The target is the bacterial large ribosomal subunit protein uL18.

Target sequence: MAKLTRKQRLSRRHRRIRKHVSGTPERPRLFVRRSLRHMVACLIDDVEGKTLLALTTDSAKFRAAVSGSKTSQAEALGTCLAEKAKEQGITRVVFDRGGHPYHGRVKALAEKARENGLEF

Starting binder: EDFYDFLESMSPQDKQEGAFERALEAYERGDARELRRIKDAAVARARAEHADFGDFVRSMFDEGIEEVESQ

Backbone model:
């Protein structure tokens, strides 16, 4: 049987509904989520319901090209995201970190994306 | 907890026809078999949207299943 952790999660489910962030073709939603081991960053056009760009630290190509700490990998992901966004003509985004605090790997990704030209 | 947080953080537009809600329910009751059943469809749908998103969804489900089975 689940312990205190599952009870705690049920309590968290009754928390306030999070503010919904929505993207447009001109200012896509920068969707960022993390796991114990990995991260994903997506640019999403919520008007068309399309994912314009997605990158994860768990892809074979990323793992082959990038090594180091989870924070270093988050920085590399942010840099690569910004570069690929520029290739598609995207400079302005709306940041969607979900319930993750602006801290650690999320912050590292976001700051590198900004350093490389994304505005949010 | 990261698996739970990921599924809960999905917007209504990001949900896969209730698959993530069913996964939350299975996770809460410790049902690894149901999580595995949901995983394959969720990963396939996510990869159809974009391969990297699908890879991440697979990683999240694997972490969640490991957590459930270790309890």
């Amino acid at each position: 049987m689940a312990k205190l952790t599952r009870k705690q999660r049920l309590s968290r489910r009754h928390r306030r509904i999070r503010k919904h962030v929505s993207g447009t073709p001109e200012r896509p939603r920068l969707f960022v989520r993390r796991s114990l081991r990995h991260m994903v960053a997506c640019l999403i056009d919520d008007v068309e319901g399309k994912t314009l760009l997605a990158l994860t630290t768990d892809s074979a190509k990323f793992r082959a090209a990038v090594s180091g700490s989870k924070t270093s990998q988050a920085e590399a992901l942010g840099t690569c995201l910004a570069e690929k966004a520029k290739e598609q003509g995207i400079t302005r985004v709306v940041f969607d970190r979900g319930g993750h605090p602006y801290h650690g790997r999320v912050k590292a990704l976001a700051e590198k994306a900004r350093e490389n030209g994304l505005e949010f | 907890e990261d698996f739970y947080d990921f599924l809960e953080s999905m917007s209504p537009q990001d949900k896969q026809e209730g698959a993530f809600e069913r996964a939350l329910e299975a996770y809460e009751r410790g049902d690894a078999r149901e999580l595995r059943r949901i995983k394959d469809a969720a990963v396939a749908r996510a990869r159809a949207e974009h391969a990297d998103f699908g890879d991440f969804v697979r990683s999240m489900f694997d972490e969640g299943i490991e957590e459930v089975e270790s309890q």

All structures and binding changes here come from a computational model's assessment of each variant's interface, not from measurement.

Q: Round 1 makes Q13R in the binder's helix 1 and E67Y in helix 4. How does this compare with the starting design?

A: Computed binding goes down, so the start remains the reference, the best design so far. Gln13 only grazes target His20, whereas Arg13 lies against target Ile44 and hydrogen-bonds to Thr51. Position 67 makes no lasting contact either way. The binder shifts and loses its Asp52 contact with target Ala54, which may offset the gains.

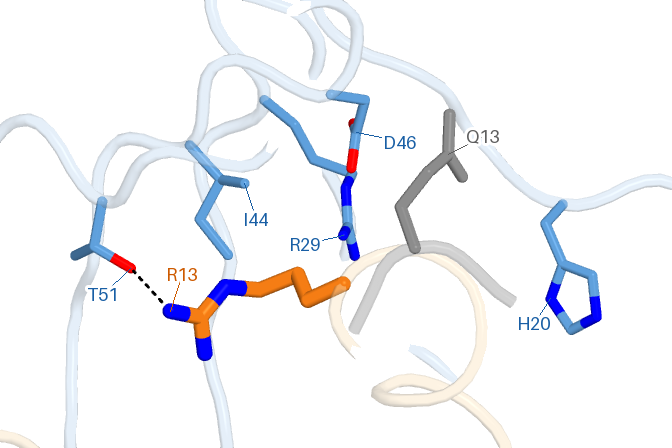
Q13R is shown near target His20, Ile44 and Thr51, with the old side chain gray, the new one orange and target residues blue. Each close-up shows one of several predicted models, with close polar atoms joined by dashes; some don't hold up in repeat predictions, and the text doesn't count them.

Q: What happens with R29Y in helix 2 and E63L in helix 4?

A: Predicted affinity decreases sharply. Glu63 hydrogen-bonds to the target's Ser35–Arg37 loop and forms a salt bridge with Arg37. Leucine's side chain can do neither and merely rests on Ser35 in a shifted pose. That is the likelier cause, since binder position 29 hardly reaches the target.

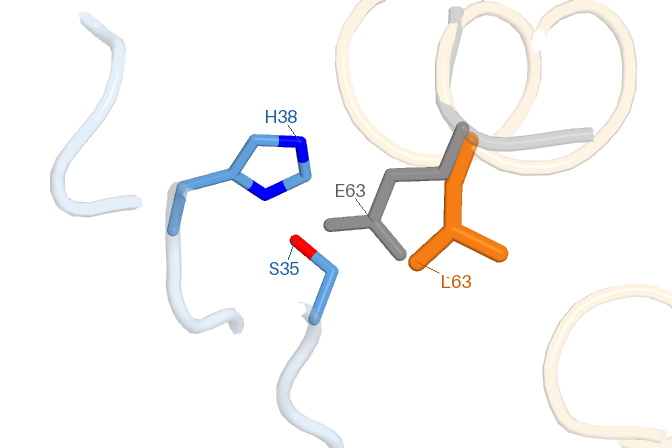
E63L appears beside target Ser35 and His38, with the old binder superimposed on the new pose.

Q: How do D14Y, just after helix 1, and V68W in helix 4 fare?

A: They come out far behind in the prediction, and the binder cannot be placed reliably. Tyrosine lacks the charge for Asp14's salt bridge to target Arg29, while Val68 only brushed target Arg6. Either lost charge or added bulk could be responsible.

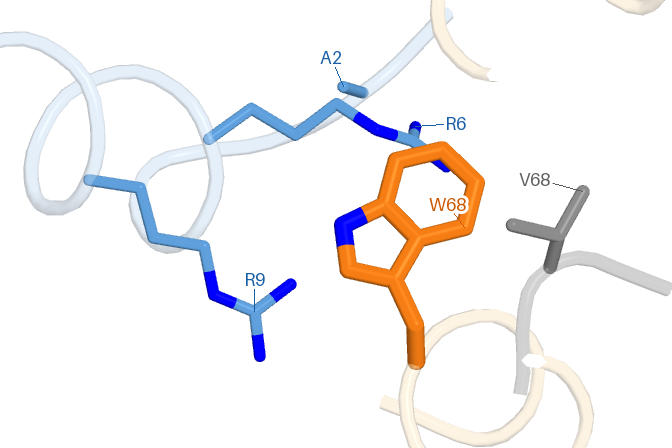
V68W is overlaid on the earlier pose near target Arg6 and Arg9.

Q: Round 4 tries Y4G in helix 1. What is the effect?

A: It is predicted to be neutral and is not kept. Tyr4 just skims target Leu10 and glycine makes no lasting contact, so the ring seems dispensable.

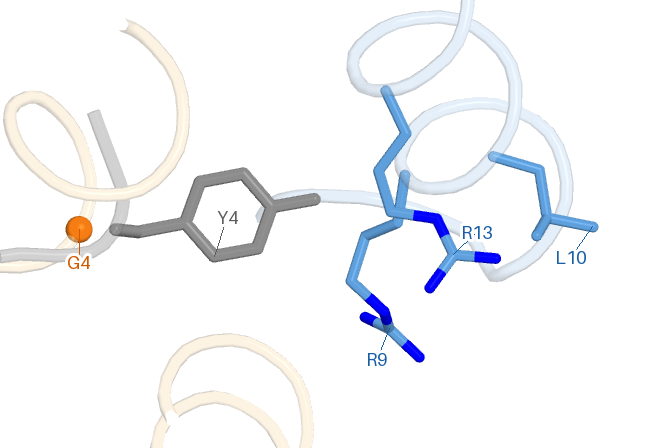
Y4G is shown with target Arg9, Leu10 and Arg13.

Q: What about Y4F with D52Y in helix 4?

A: Computed binding goes down steeply, leaving no dependable placement. Asp52 had lain along target Ala54–Thr56, hydrogen-bonded to the Thr56 backbone. Since binder position 4 tolerates even glycine, a bulky ring at 52 is the stronger suspect.

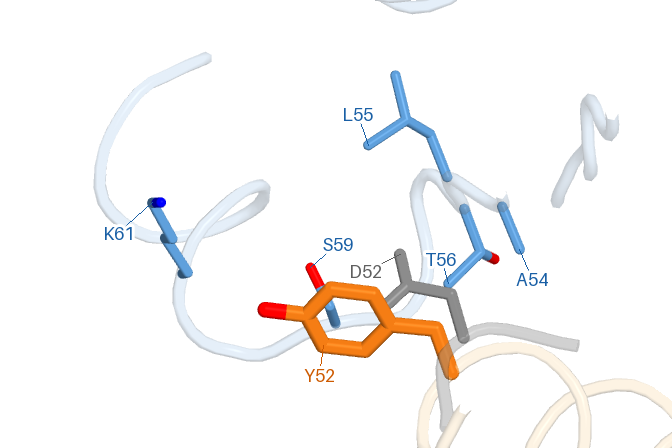
D52Y is shown with target Ala54, Leu55 and Thr56.

Q: Round 6 changes helix 2 with L24E and E28Y. What follows?

A: The variant is predicted to bind more weakly. Position 24 stays off the target, and Tyr28 loses glutamate's faint contact with target Arg6 and Leu10. The binder moves and its Phe6 leaves target Arg33, suggesting an indirect effect.

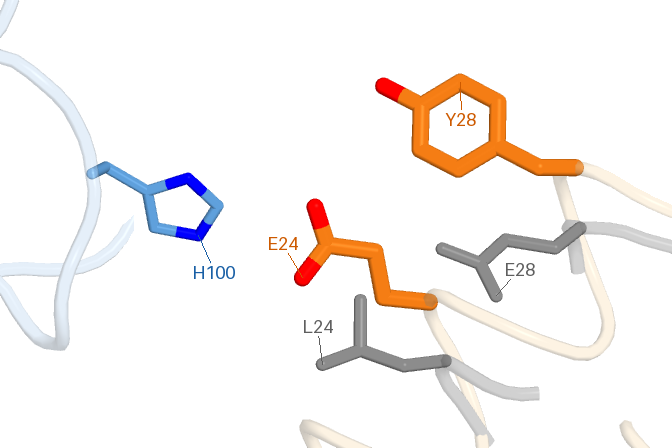
L24E and E28Y appear with target His100, the old binder superimposed on the new pose.

Q: What do S9G and P12R, both in helix 1, do?

A: Predicted affinity increases, and both enter the reference. Where Pro12 scarcely met target His20, Arg12 hydrogen-bonds to it and the Val21 backbone and forms a salt bridge with Asp96. These bonds apparently outweigh repulsion from target Arg29 and Arg33. Gly9 trades serine's hydrogen bond to target Arg33 for one from its own backbone to target Arg29.

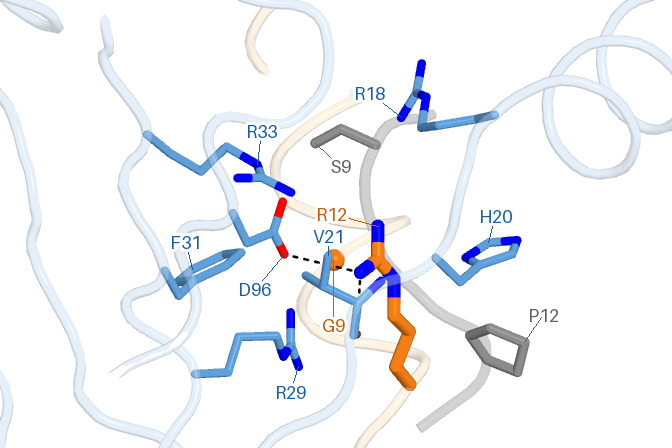
S9G and P12R are shown among target His20, Val21, Arg29, Arg33 and Asp96.

Q: Round 8 pairs F6S in helix 1 with F56Q in helix 4. What is the result?

A: The pair is predicted to be strongly deleterious, and no trustworthy complex emerges. Phe6 had covered target Phe31 and Arg33, and Phe56 a patch including target His38, Met39 and Val40. Smaller, polar side chains probably cannot replace that packing.

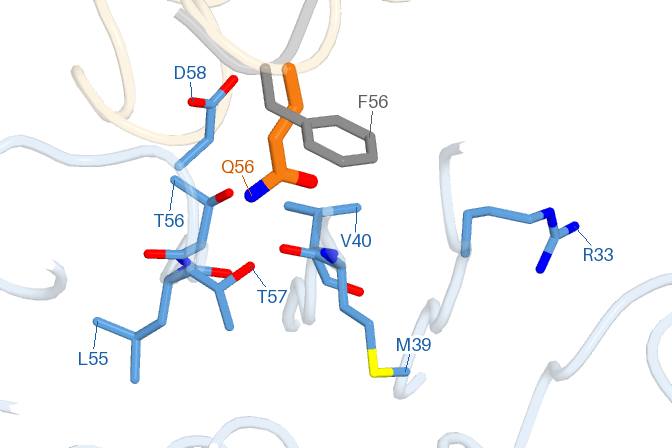
F56Q is overlaid on the earlier pose near target Met39, Val40 and Thr56.

Q: How does Q13I do by itself?

A: It comes out ahead in the prediction and is carried forward. Gln13, by now against target Ile44 and Gly49, also hydrogen-bonds to Thr51. Isoleucine gives up that bond, keeps the packing and adds target Asp46. A branched hydrophobic side chain appears to suit this surface better than an amide.

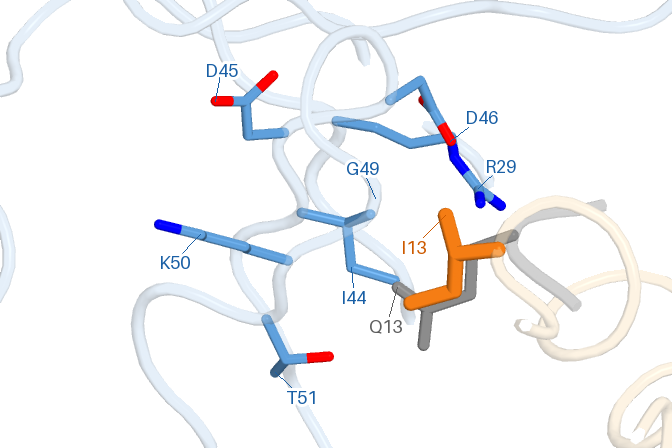
Q13I is shown with target Ile44, Asp46, Gly49 and Thr51.

Q: And I13E together with E67F?

A: Predicted affinity decreases greatly. Glu13 loses isoleucine's hold on target Ile44 and only grazes Gly49 and Asp46, whose like charge may repel it. Binder position 67 stays out of contact, which points to 13.

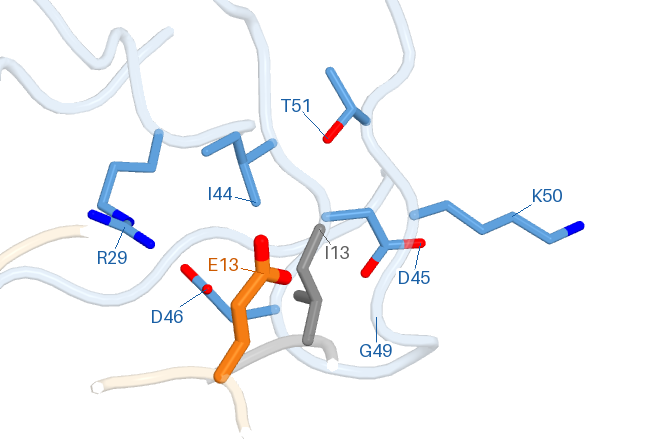
I13E is shown with target Ile44, Asp46 and Gly49.

Q: Round 11 brings M10V in helix 1 and Y27Q in helix 2. Where does it land?

A: Behind the reference in the prediction. Val10 touches target Phe31 as methionine did, and position 27 has no stable partner before or after. Ile13 slips off target Asp46 amid other rearrangements, but the contacts offer no clear explanation.

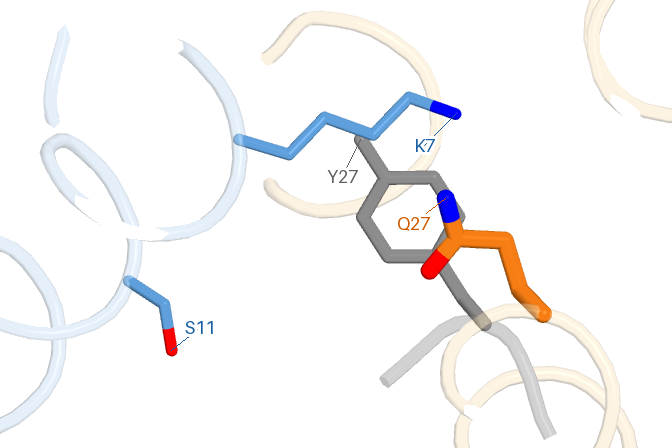
Y27Q is shown with target Lys7 and Ser11.

Q: What comes of M10I with E63F?

A: This variant is predicted to bind much more weakly. Ile10 still meets target Phe31, but Phe63 abandons glutamate's contacts with target Ser35 and Leu36, including a hydrogen bond to the backbone. As in round 2, that loop seems to favor an acceptor, though neither round changes 63 alone.

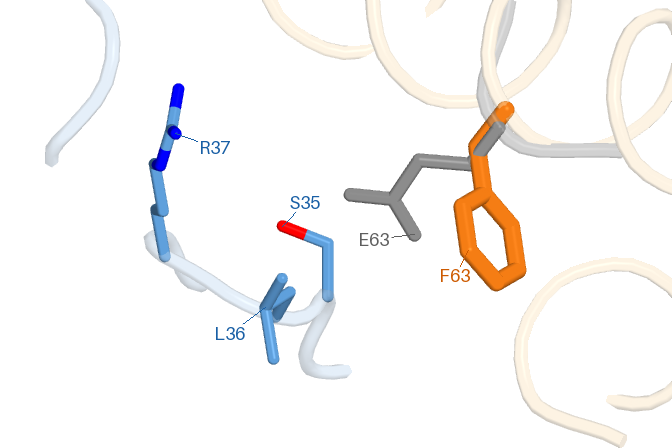
E63F is shown with target Ser35, Leu36 and Arg37.

Q: Round 13 makes R12P alone. How does the prediction respond?

A: Computed binding goes down. Proline forfeits the bonds to target His20, Val21 and Asp96 and barely reaches Arg29 and Asp46. With the binder's Gly9 still present, this shows that Arg12 contributes in its own right.

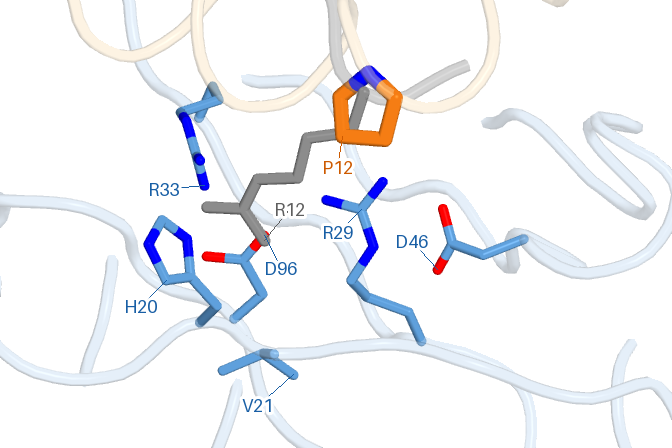
R12P is shown with target His20, Val21 and Asp96.

Q: What if R12P comes with K15P in the following loop?

A: That is also predicted to be deleterious. The arginine's bonds vanish again, along with Lys15's hydrogen bond to the backbone of target Glu48. Because R12P already loses alone, the share of K15P is unclear.

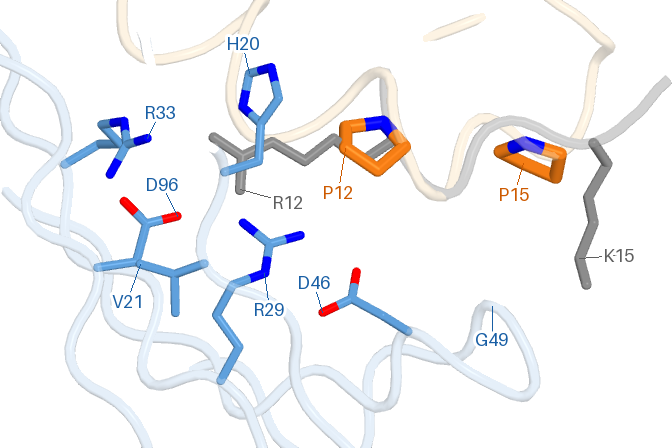
R12P and K15P are shown with target His20, Gly49 and Asp96.

Q: Round 15 combines Y4G with S59M in helix 4. What happens?

A: The variant is predicted to bind more tightly and becomes the reference. Ser59 had hydrogen-bonded to target Asp58; the longer, flexible methionine instead lies against target Ser35 and His38. Position 4 only skims target His14 either way, and Y4G alone was neutral earlier, so Met59 probably supplies the gain.

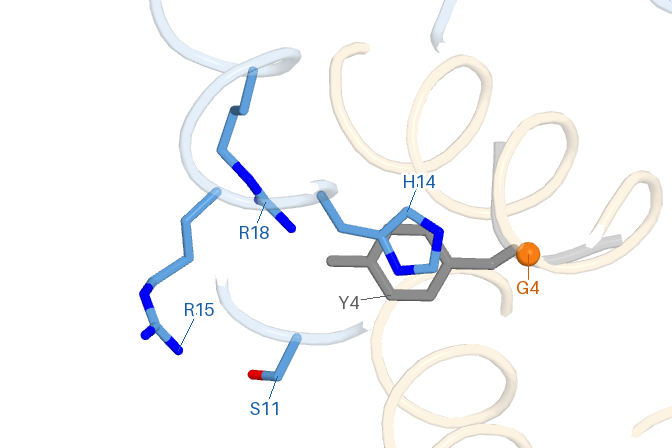
Y4G is shown with target Ser11, His14 and Arg18.

Q: How do D52Q and F56H, both in helix 4, compare?

A: Predicted affinity decreases. Asp52 now touches just target Ser59, while Gln52 adds hydrogen bonds to target Ala54 and Thr56. His56 keeps most of phenylalanine's neighbors, losing target Ser35 and bonding to Asp58. The extra hydrogen bonds may not repay the loss of a larger, nonpolar ring.

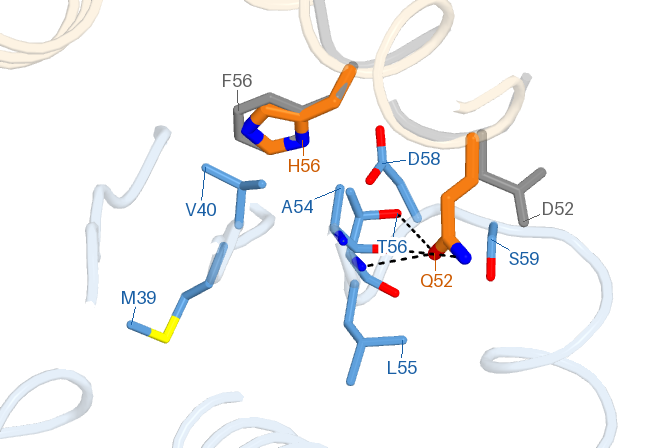
D52Q and F56H are shown with target Met39, Val40, Thr56 and Asp58.

Q: Round 17 introduces I13V and L24V. What is their effect?

A: They come out behind in the prediction. Val13 retains target Ile44 and Gly49 but misses Asp46, and Val24 loses leucine's light touch on target His14 and Arg18. Shorter reach at either site could explain it.

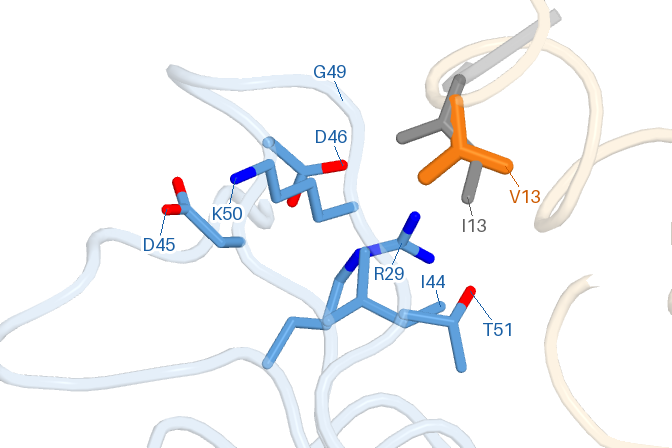
I13V is shown with target Ile44, Asp46 and Gly49.

Q: What about H50G, in the loop before helix 4, with F53W in that helix?

A: Computed binding goes down a long way. Glycine removes His50's packing against target Thr51 and Ala54 and its bond to the Thr51 backbone. Phe53 spanned target Val40, Cys42 and Ala54, whereas tryptophan, perhaps too large, keeps only Val40. The two losses cannot be separated.

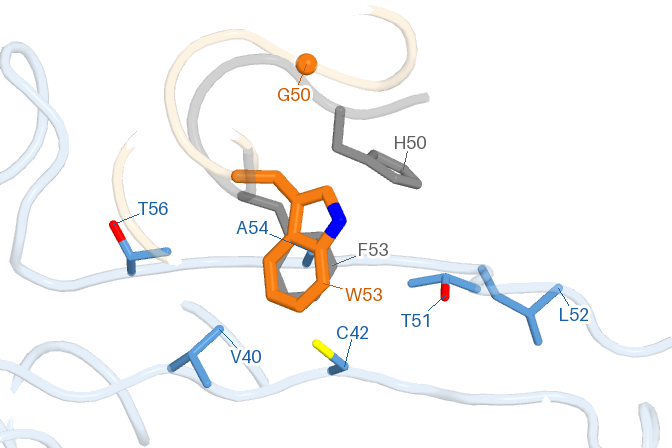
H50G and F53W are shown with target Val40, Cys42, Thr51 and Ala54.

Q: Round 19 makes R29E and M59E. How does it fare?

A: It is predicted to bind more weakly, so the reference stands. Glu29 turns a glancing contact with target Lys7 into a salt bridge. Glu59 hydrogen-bonds to target Ser35 but leaves His38 and brings negative charge close to Asp58, plausibly the greater cost.

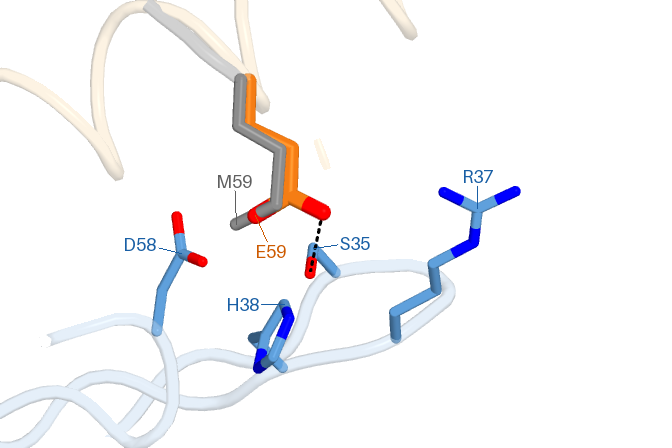
M59E is shown with target Ser35, His38 and Asp58.

The best design overall carries Y4G, S9G, P12R, Q13I and S59M, and is predicted to bind far more tightly than the start, with a confidently modelled interface.

Final binder: EDFGDFLEGMSRIDKQEGAFERALEAYERGDARELRRIKDAAVARARAEHADFGDFVRMMFDEGIEEVESQ

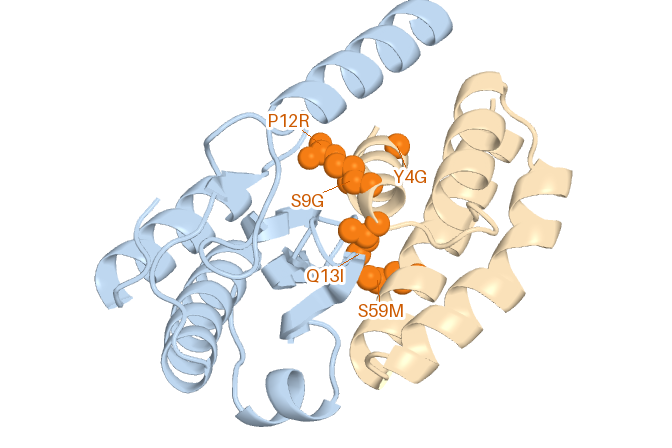
The final complex has the target in pale blue, the binder in pale orange and the changed side chains as orange spheres.

The predictions favor a binder that grips mainly through helices 1 and 4. In helix 1, the clearest evidence supports arginine at 12, reaching target Asp96 and the Val21 backbone, and isoleucine at 13, against target Ile44. Paired changes also suggest keeping Phe6 and Met10 over target Phe31.

In and beside helix 4, where the evidence likewise comes from pairs, the predictions favor His50 by target Thr51, a compact Asp52, and phenylalanines at 53 and 56 around target Val40. They also favor methionine at 59 against target His38, and glutamate at 63 to accept a hydrogen bond from the target's Leu36 backbone. They disfavor variants with acidic residues at 13 or 59, proline at 12, hydrophobic residues at 63, oversized rings at 52 or 53, or polar replacements for the interface phenylalanines.